The target is a bacterial protein containing a PadR N-terminal domain, a fold typical of transcription regulators. Its site spans helices and neighbouring loops, and the binder is a 70-residue helical minibinder.

Target: MTETALKTPWYYILLALAGGDRHGQSIAREVLGLSDGRVRLWPATLYRAIETLERRGWIEELADPRRPPDESERKRFYRLTRTGRAVMAAETERLAGVVRLARSRVKPRTVEGR

Starting binder: MYRGFRRKLRRLRRRYGDVDEDEYYDEFLRAVAAGDRAALLRFRDEFAGDDDDYDDDDLAEIDALLDRFA

Predicted structure:
């Protein structure tokens, strides 16, 4: 069983794209918002992460021949692939287990059903 | 004021195309004003790790700030 956890910045990038296709700067802004300011992806870190996630087949660049004439032709849009969605879902389940364990350890026995 | 950092942001925008220079520069200025050493270390890493095309004089601005906030 592969048990390598996703790096936190990678998880947030996948999560941002699960909410919709985004160009690079928009990914960085969404990651910052989703993380409550804890994860700020600076340009080199952002684009190195995007390149790595592309190489792993977890995200892909969209081909968009119908771009509006006033759109920046330098903006490259990305989407979450089927494989990336599966990787993110698996990590989400792992984290859910950790959350359940943590809650069990901090909750008194007065809580029913756990 | 921080011309080395500004040059770096322009280079990153030329390389990647999709970089909001003003947003990152404003964030850098806020970190300097707050004495936020952790943020300045991240800026330094970004400055040094992008490619081989940086100037050591460009890093001196950030290193001087890090020494001040040590």

The site includes target His23 to Gln25, Arg29, and the stretch from Arg40 to Arg48, which holds Trp42 and Pro43. All structures and outcomes here are computer predictions, untested by experiment. Every substitution is in the binder, and each design is built on and compared with the running best, initially the starting binder.

## Design 1

Problem: Should R13K, D18E and D50E go into affinity maturation?

Solution: No; they are predicted to undermine binding badly. Binder Asp18, in a loop, hydrogen-bonds to target His23 and the Gly24 and Gln25 backbone, while binder Arg13 and Asp50 make little contact. The variant has no reliable pose. Glutamate may be too long for that network.

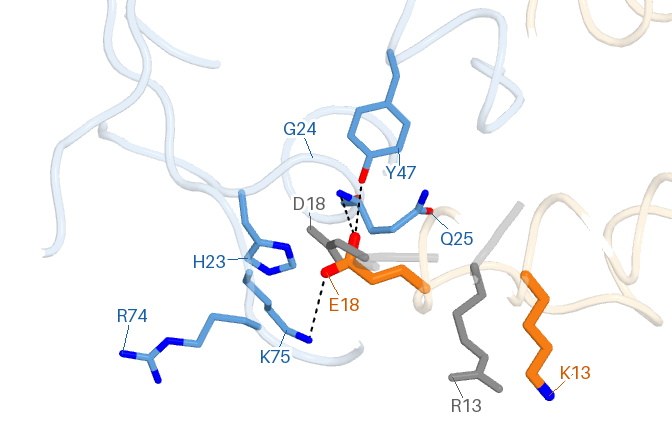
D18E and R13K near target His23, Gln25 and Tyr47, with old side chains gray, new ones orange and target residues blue. Each close-up shows one of several predicted models, with close polar atoms joined by dashes; the description keeps to bonds found in a majority of the models.

## Design 2

Problem: Rate L12V with D18E: helps, hurts, or neutral?

Solution: Hurts, and by a wide predicted margin. Binder Leu12, in helix 1, rests on target Pro43, which the shorter valine may struggle to reach. Again no dependable pose emerges, and the shared D18E is the natural suspect, though it is not isolated.

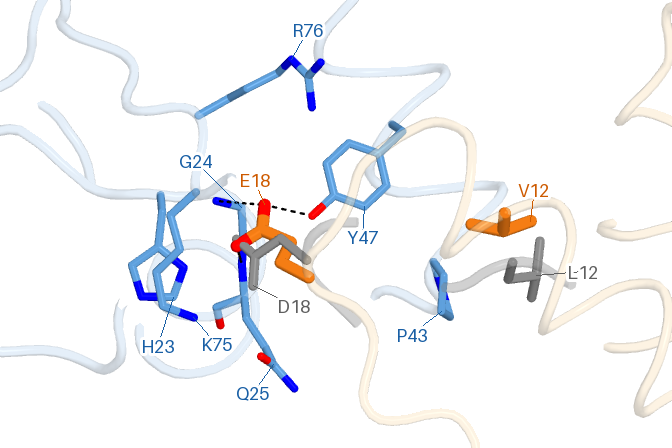
D18E and L12V near target His23, Gln25 and Pro43.

## Design 3

Problem: What is the expected affinity change for R42P with E46D?

Solution: An increase. In binder helix 3, Pro42 meets target Arg40, where arginine had no steady contact. Binder Asp46 keeps the glutamate's contacts with target Trp42, Ala44 and Thr45, adding packing on Ala44 and a hydrogen bond to the Thr45 backbone. The shorter acid may fit these backbone groups better, though the pose also shifts. This becomes the running best.

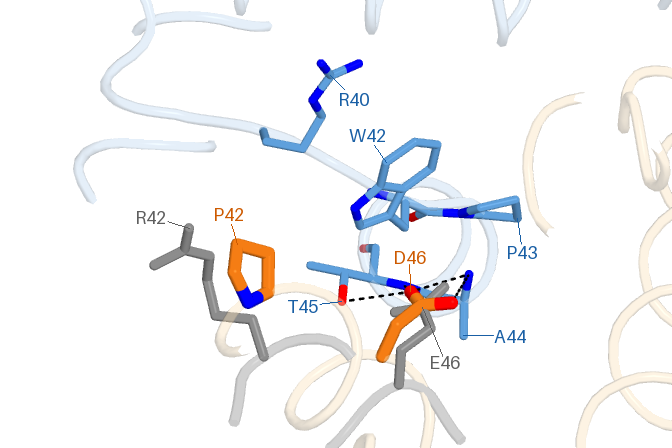
E46D and R42P near target Arg40, Trp42, Ala44 and Thr45.

## Design 4

Problem: Are L9N and Y24D likely to strengthen binding?

Solution: No, they probably weaken it. Binder Leu9 and Tyr24, in helices 1 and 2, both lie against target Pro43. The new Asn9 only grazes it, and Asp24 retains just target Trp42. Small polar side chains probably cover this nonpolar patch poorly.

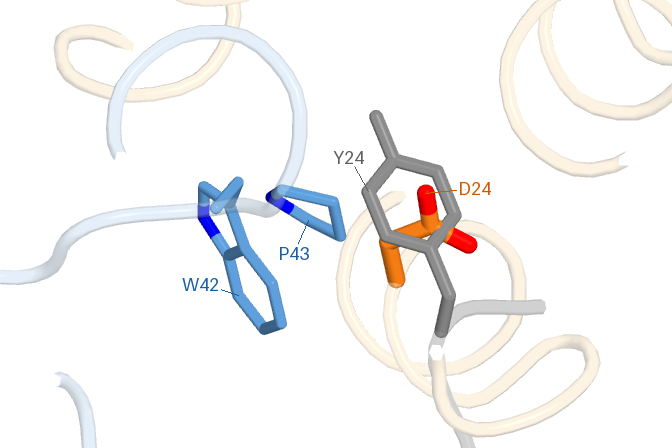
Y24D beside target Trp42 and Pro43.

## Design 5

Problem: Is Y16F with A34D and F43M a gain-of-affinity combination?

Solution: No, modelled affinity falls. Binder Phe16, in helix 1, still touches target Tyr47 but loses the tyrosine's hydrogen bond to Glu51 and its contact with Arg76. Binder Met43 meets target Trp42 as phenylalanine did, and binder position 34 stays off the interface. The missing hydroxyl may be the cost.

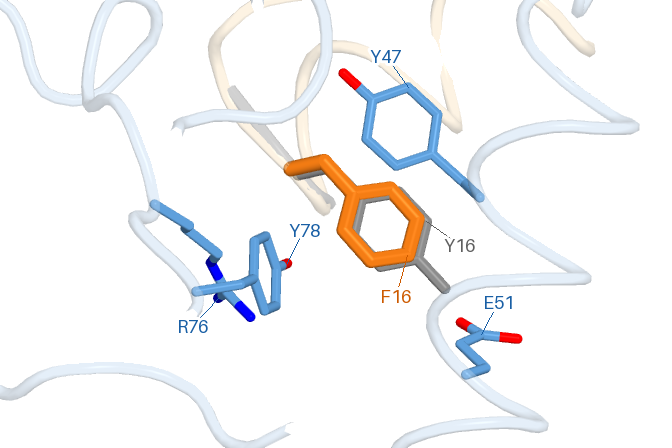
Y16F near target Tyr47, Glu51 and Arg76.

## Design 6

Problem: Should Y24Q and F43H be taken forward?

Solution: No; predicted binding suffers greatly. Binder Tyr24 and Phe43 both press against target Trp42, and the variant finds no convincing pose. More polar replacements plausibly make a poorer cradle for the tryptophan ring.

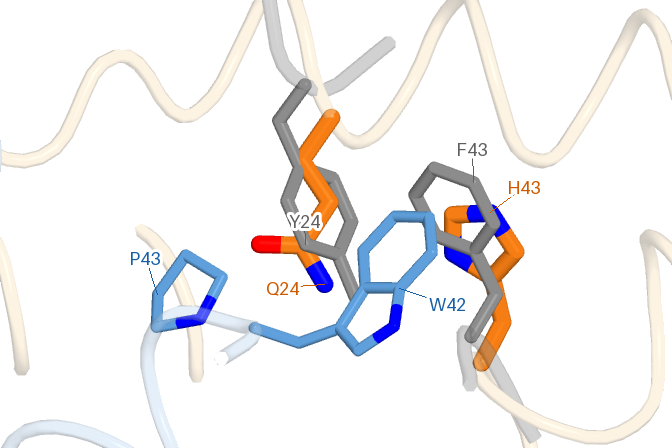
Y24Q and F43H beside target Trp42 and Pro43.

## Design 7

Problem: Do Y24F, P42R and D46L help, hurt, or do neither?

Solution: They hurt severely in the prediction, leaving no trustworthy pose. Leucine cannot reproduce binder Asp46's hydrogen bonds to target Ala44 and Thr45, a likely cause. Binder Tyr24 also loses its hydroxyl, and the proline touching target Arg40 goes.

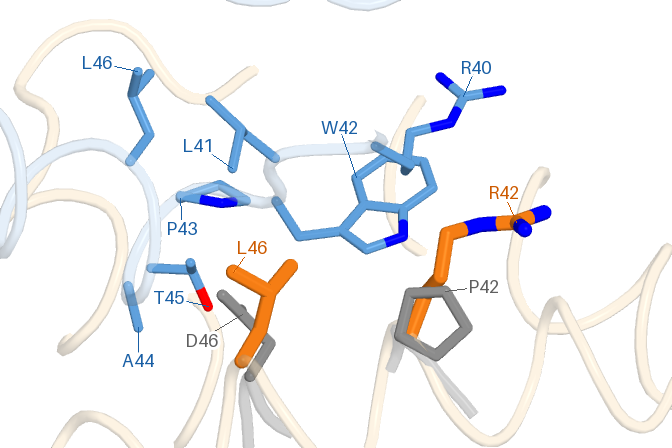
D46L and P42R, laid onto the earlier pose, near target Arg40, Trp42 and Thr45.

## Design 8

Problem: What affinity change is expected from Y16M with D46V?

Solution: A large decrease. Methionine replaces the binder ring lying on target Tyr47, and valine removes the carboxylate that holds target Ala44 and Thr45. No pose is well supported, consistent with binder position 46 needing a hydrogen-bond acceptor.

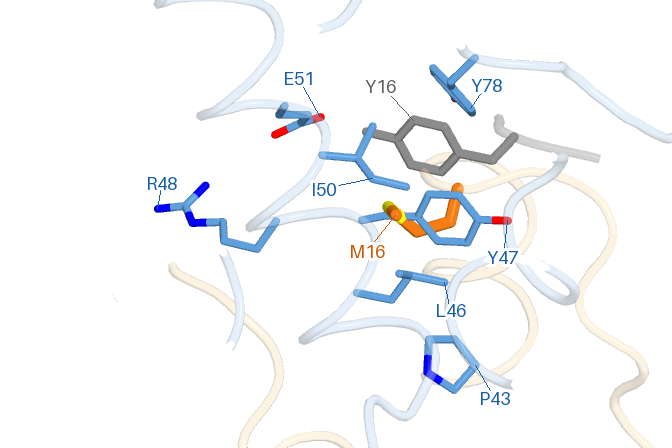
Y16M, laid onto the earlier pose, near target Tyr47 and Glu51.

## Design 9

Problem: Are A34D, P42R and F43M likely to strengthen binding?

Solution: Yes, the predicted gain is large. Binder Asp34 and Arg42 make no steady contact, and Met43 keeps the packing on target Trp42. Elsewhere, binder Phe5 regains target Trp42 and binder Asp20 forms a salt bridge with target Arg29, while binder Tyr16 trades target Glu51 for Ala44.

The substituted residues' own contacts do not explain the gain. A34D and F43M also appear in design 5, so context matters. This becomes the running best, with Asp46 retained.

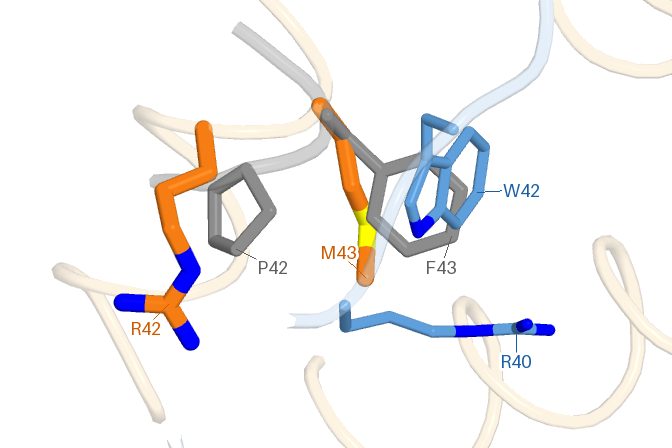
F43M and P42R near target Arg40 and Trp42.

## Design 10

Problem: Do E23D, F28E and F47L together gain affinity?

Solution: No, computed affinity drops steeply, with no reliable pose. Binder Glu23, in helix 2, pairs with target Arg29 and Arg40, a reach aspartate may lack. Binder Phe47 contacts target Trp42 and binder Phe28 brushes it, so aromatic cover is lost too.

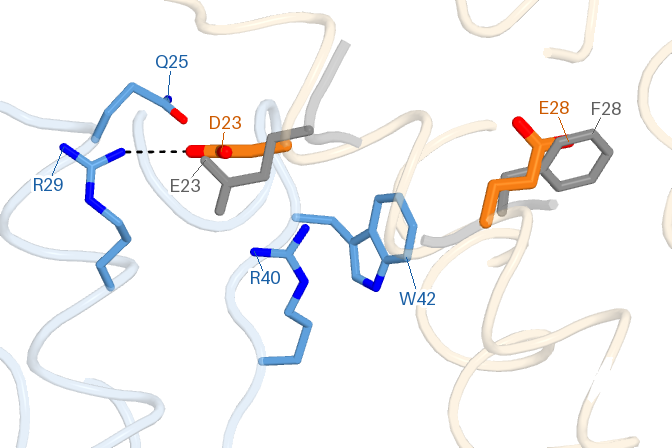
E23D and F28E near target Arg29, Arg40 and Trp42.

## Design 11

Problem: Do L12V and E23Q belong in the next maturation round?

Solution: No; they are predicted to undermine binding heavily, and the pose is uncertain. Glutamine matches binder Glu23 in length but lacks the charge to pair with the target arginines. Valine may also loosen the contact with target Pro43.

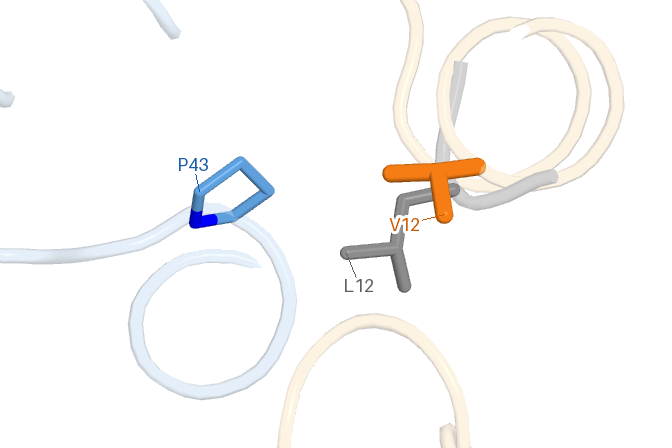
L12V beside target Pro43.

## Design 12

Problem: Rate L12E with D50E: helps, hurts, or neutral?

Solution: Hurts, according to the prediction. Binder Glu50 gains a salt bridge to target Arg48, which aspartate hardly reached, but binder Gly49 loses its backbone hydrogen bond there. Binder Glu12 still meets target Pro43, and placing a charge on that nonpolar ring may outweigh the new pairing.

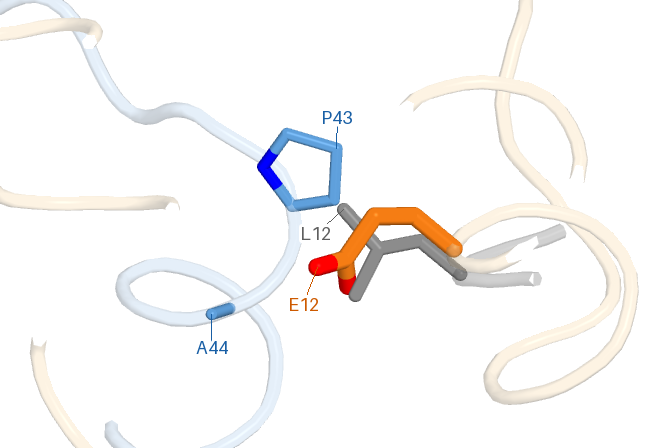
L12E near target Pro43 and Ala44.

## Design 13

Problem: What is the expected affinity change for D18R with E27M?

Solution: A sharp decrease, with no credible pose. Arginine cannot accept the hydrogen bonds that binder Asp18 takes from the target backbone. Methionine cannot keep binder Glu27's salt bridge to target Arg40 or its hydrogen bond to Trp42. Either loss could be responsible.

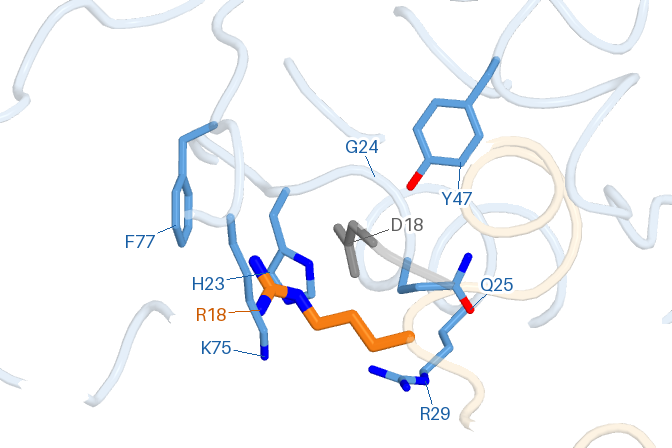
D18R, laid onto the earlier pose, near target His23, Gln25 and Arg29.

## Design 14

Problem: Are D18Q, V19S and Y24W likely to tighten binding?

Solution: No, they probably weaken it greatly. The pose shifts: binder Gln18 leaves the network at target His23 to Gln25, and binder Ser19 moves from target Pro43 toward Glu73 to Lys75. Binder Trp24 makes broad contact but loses the tyrosine's hydrogen bonds to target Gln25 and Leu41. The new contacts apparently fail to compensate.

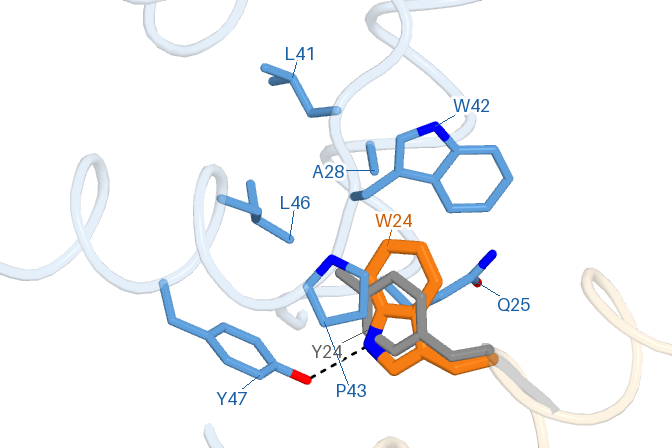
Y24W, with the old binder laid onto the new pose, near target Gln25, Trp42 and Pro43.

## Design 15

Problem: Is L12Q with V19I and E23K a gain-of-affinity set?

Solution: No, predicted affinity is much reduced. Binder Gln12 and Ile19 still touch target Pro43, but Lys23 loses the glutamate's salt bridges and finds no steady partner. Binder Asp20 also releases target Arg29, and binder Glu27 releases target Trp42. Repulsion between lysine and the target arginines is a plausible cause.

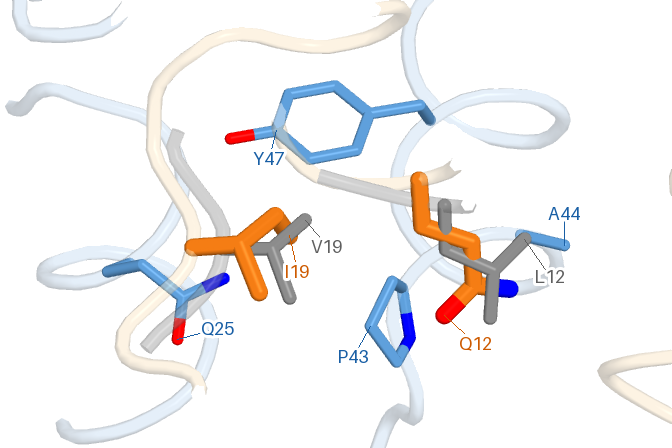
V19I and L12Q near target Pro43 and Tyr47.

## Design 16

Problem: Should D18Y and E27I enter affinity maturation?

Solution: No; modelled binding is far weaker. Binder Tyr18 lies against target His23, Gln25 and Lys75 without the aspartate's side-chain hydrogen bonds. Binder Ile27 still touches target Arg40 and Trp42 but bonds to neither. Packing seems a poor replacement for these polar contacts.

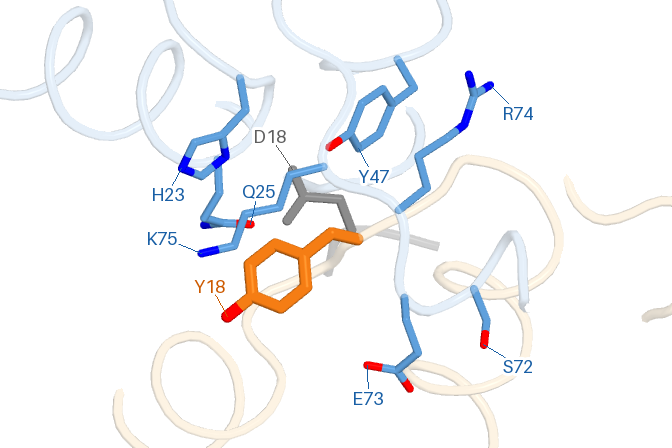
D18Y near target His23, Gln25 and Lys75.

## Design 17

Problem: Do Y24S and D46S help, hurt, or leave binding unchanged?

Solution: They are predicted to hurt a great deal. Binder Ser24 keeps only target Trp42 of the tyrosine's partners. Binder Ser46 hydrogen-bonds to target Trp42 instead of Ala44 and Thr45, and the salt bridges to target Arg29 disappear. Serine seems too small for either role.

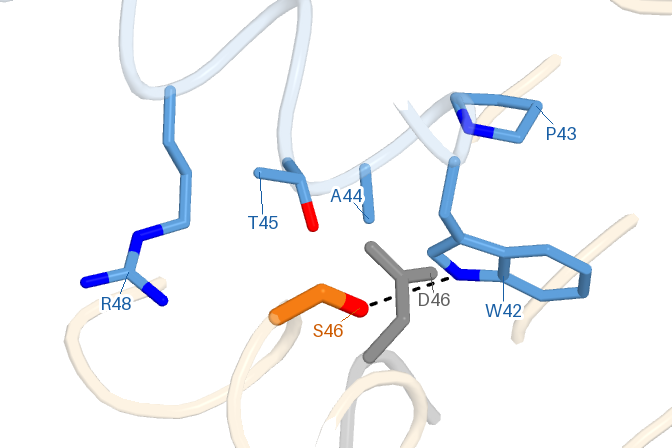
D46S near target Trp42, Ala44 and Thr45.

## Design 18

Problem: How is affinity expected to change with D20Y, F28W and D46I?

Solution: It falls steeply, and no pose is dependable. Binder Asp20 gives up the charge that pairs with target Arg29, and binder position 28 grows bulkier beside target Trp42. Isoleucine at binder position 46, like leucine and valine, cannot accept side-chain hydrogen bonds, which may again matter.

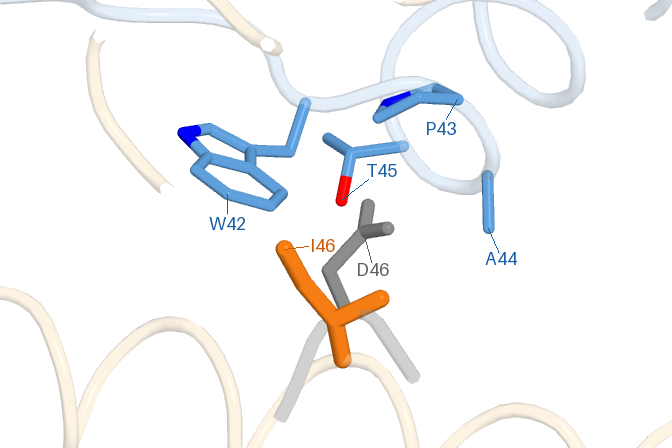
D46I, laid onto the earlier pose, near target Trp42, Ala44 and Thr45.

## Design 19

Problem: Are V19I, E27A and M43F likely to strengthen binding?

Solution: No, they probably weaken it severely, leaving no reliable pose. Isoleucine adds bulk at target Pro43, and phenylalanine returns beside target Trp42. Earlier poses accommodate each, so suspicion falls on alanine, which removes binder Glu27's bonds to target Arg40 and Trp42.

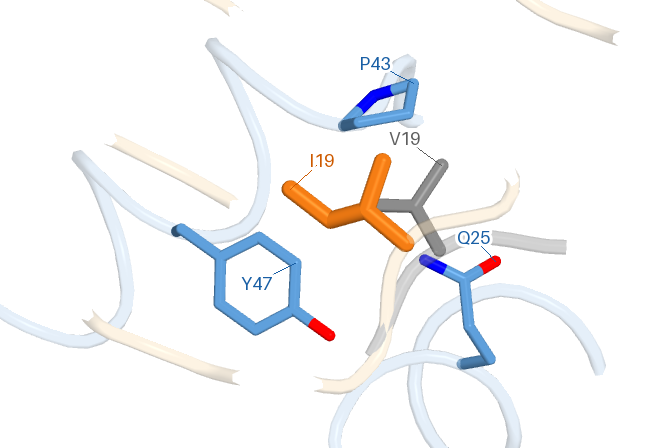
V19I near target Gln25, Pro43 and Tyr47.

## What the target wants

The overall best is design 9, which differs from the start by A34D, F43M and E46D. It has a confidently modelled interface and is predicted to bind far better than the starting binder.

Final binder: MYRGFRRKLRRLRRRYGDVDEDEYYDEFLRAVADGDRAALLRMRDDFAGDDDDYDDDDLAEIDALLDRFA

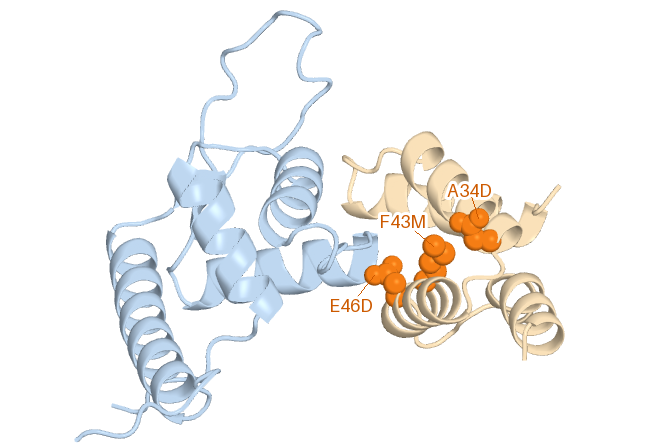
The final complex, with the target pale blue, the binder pale orange and side chains that differ from the start as orange spheres.

The predictions favor nonpolar cover for target Trp42 and Pro43, supplied by binder Phe5, Leu12, Val19, Tyr24, Met43 and Phe47. Binder Tyr24 also hydrogen-bonds to target Gln25 and Leu41, and binder Tyr16 rests on target Ala44 and Tyr47.

Around that patch, they favor acids of the right length. Short aspartates at binder positions 18 and 46 accept hydrogen bonds from the target backbone at Gly24 and Gln25, and at Ala44 and Thr45. Binder Asp20, Glu23 and Glu27 pair with target Arg29 or Arg40.

They disfavor neutralizing or reversing these acids, lengthening binder Asp18, shortening Glu23, replacing Tyr24, or putting polar side chains against target Pro43. Every design changes several residues together, so each single-position preference remains an inference.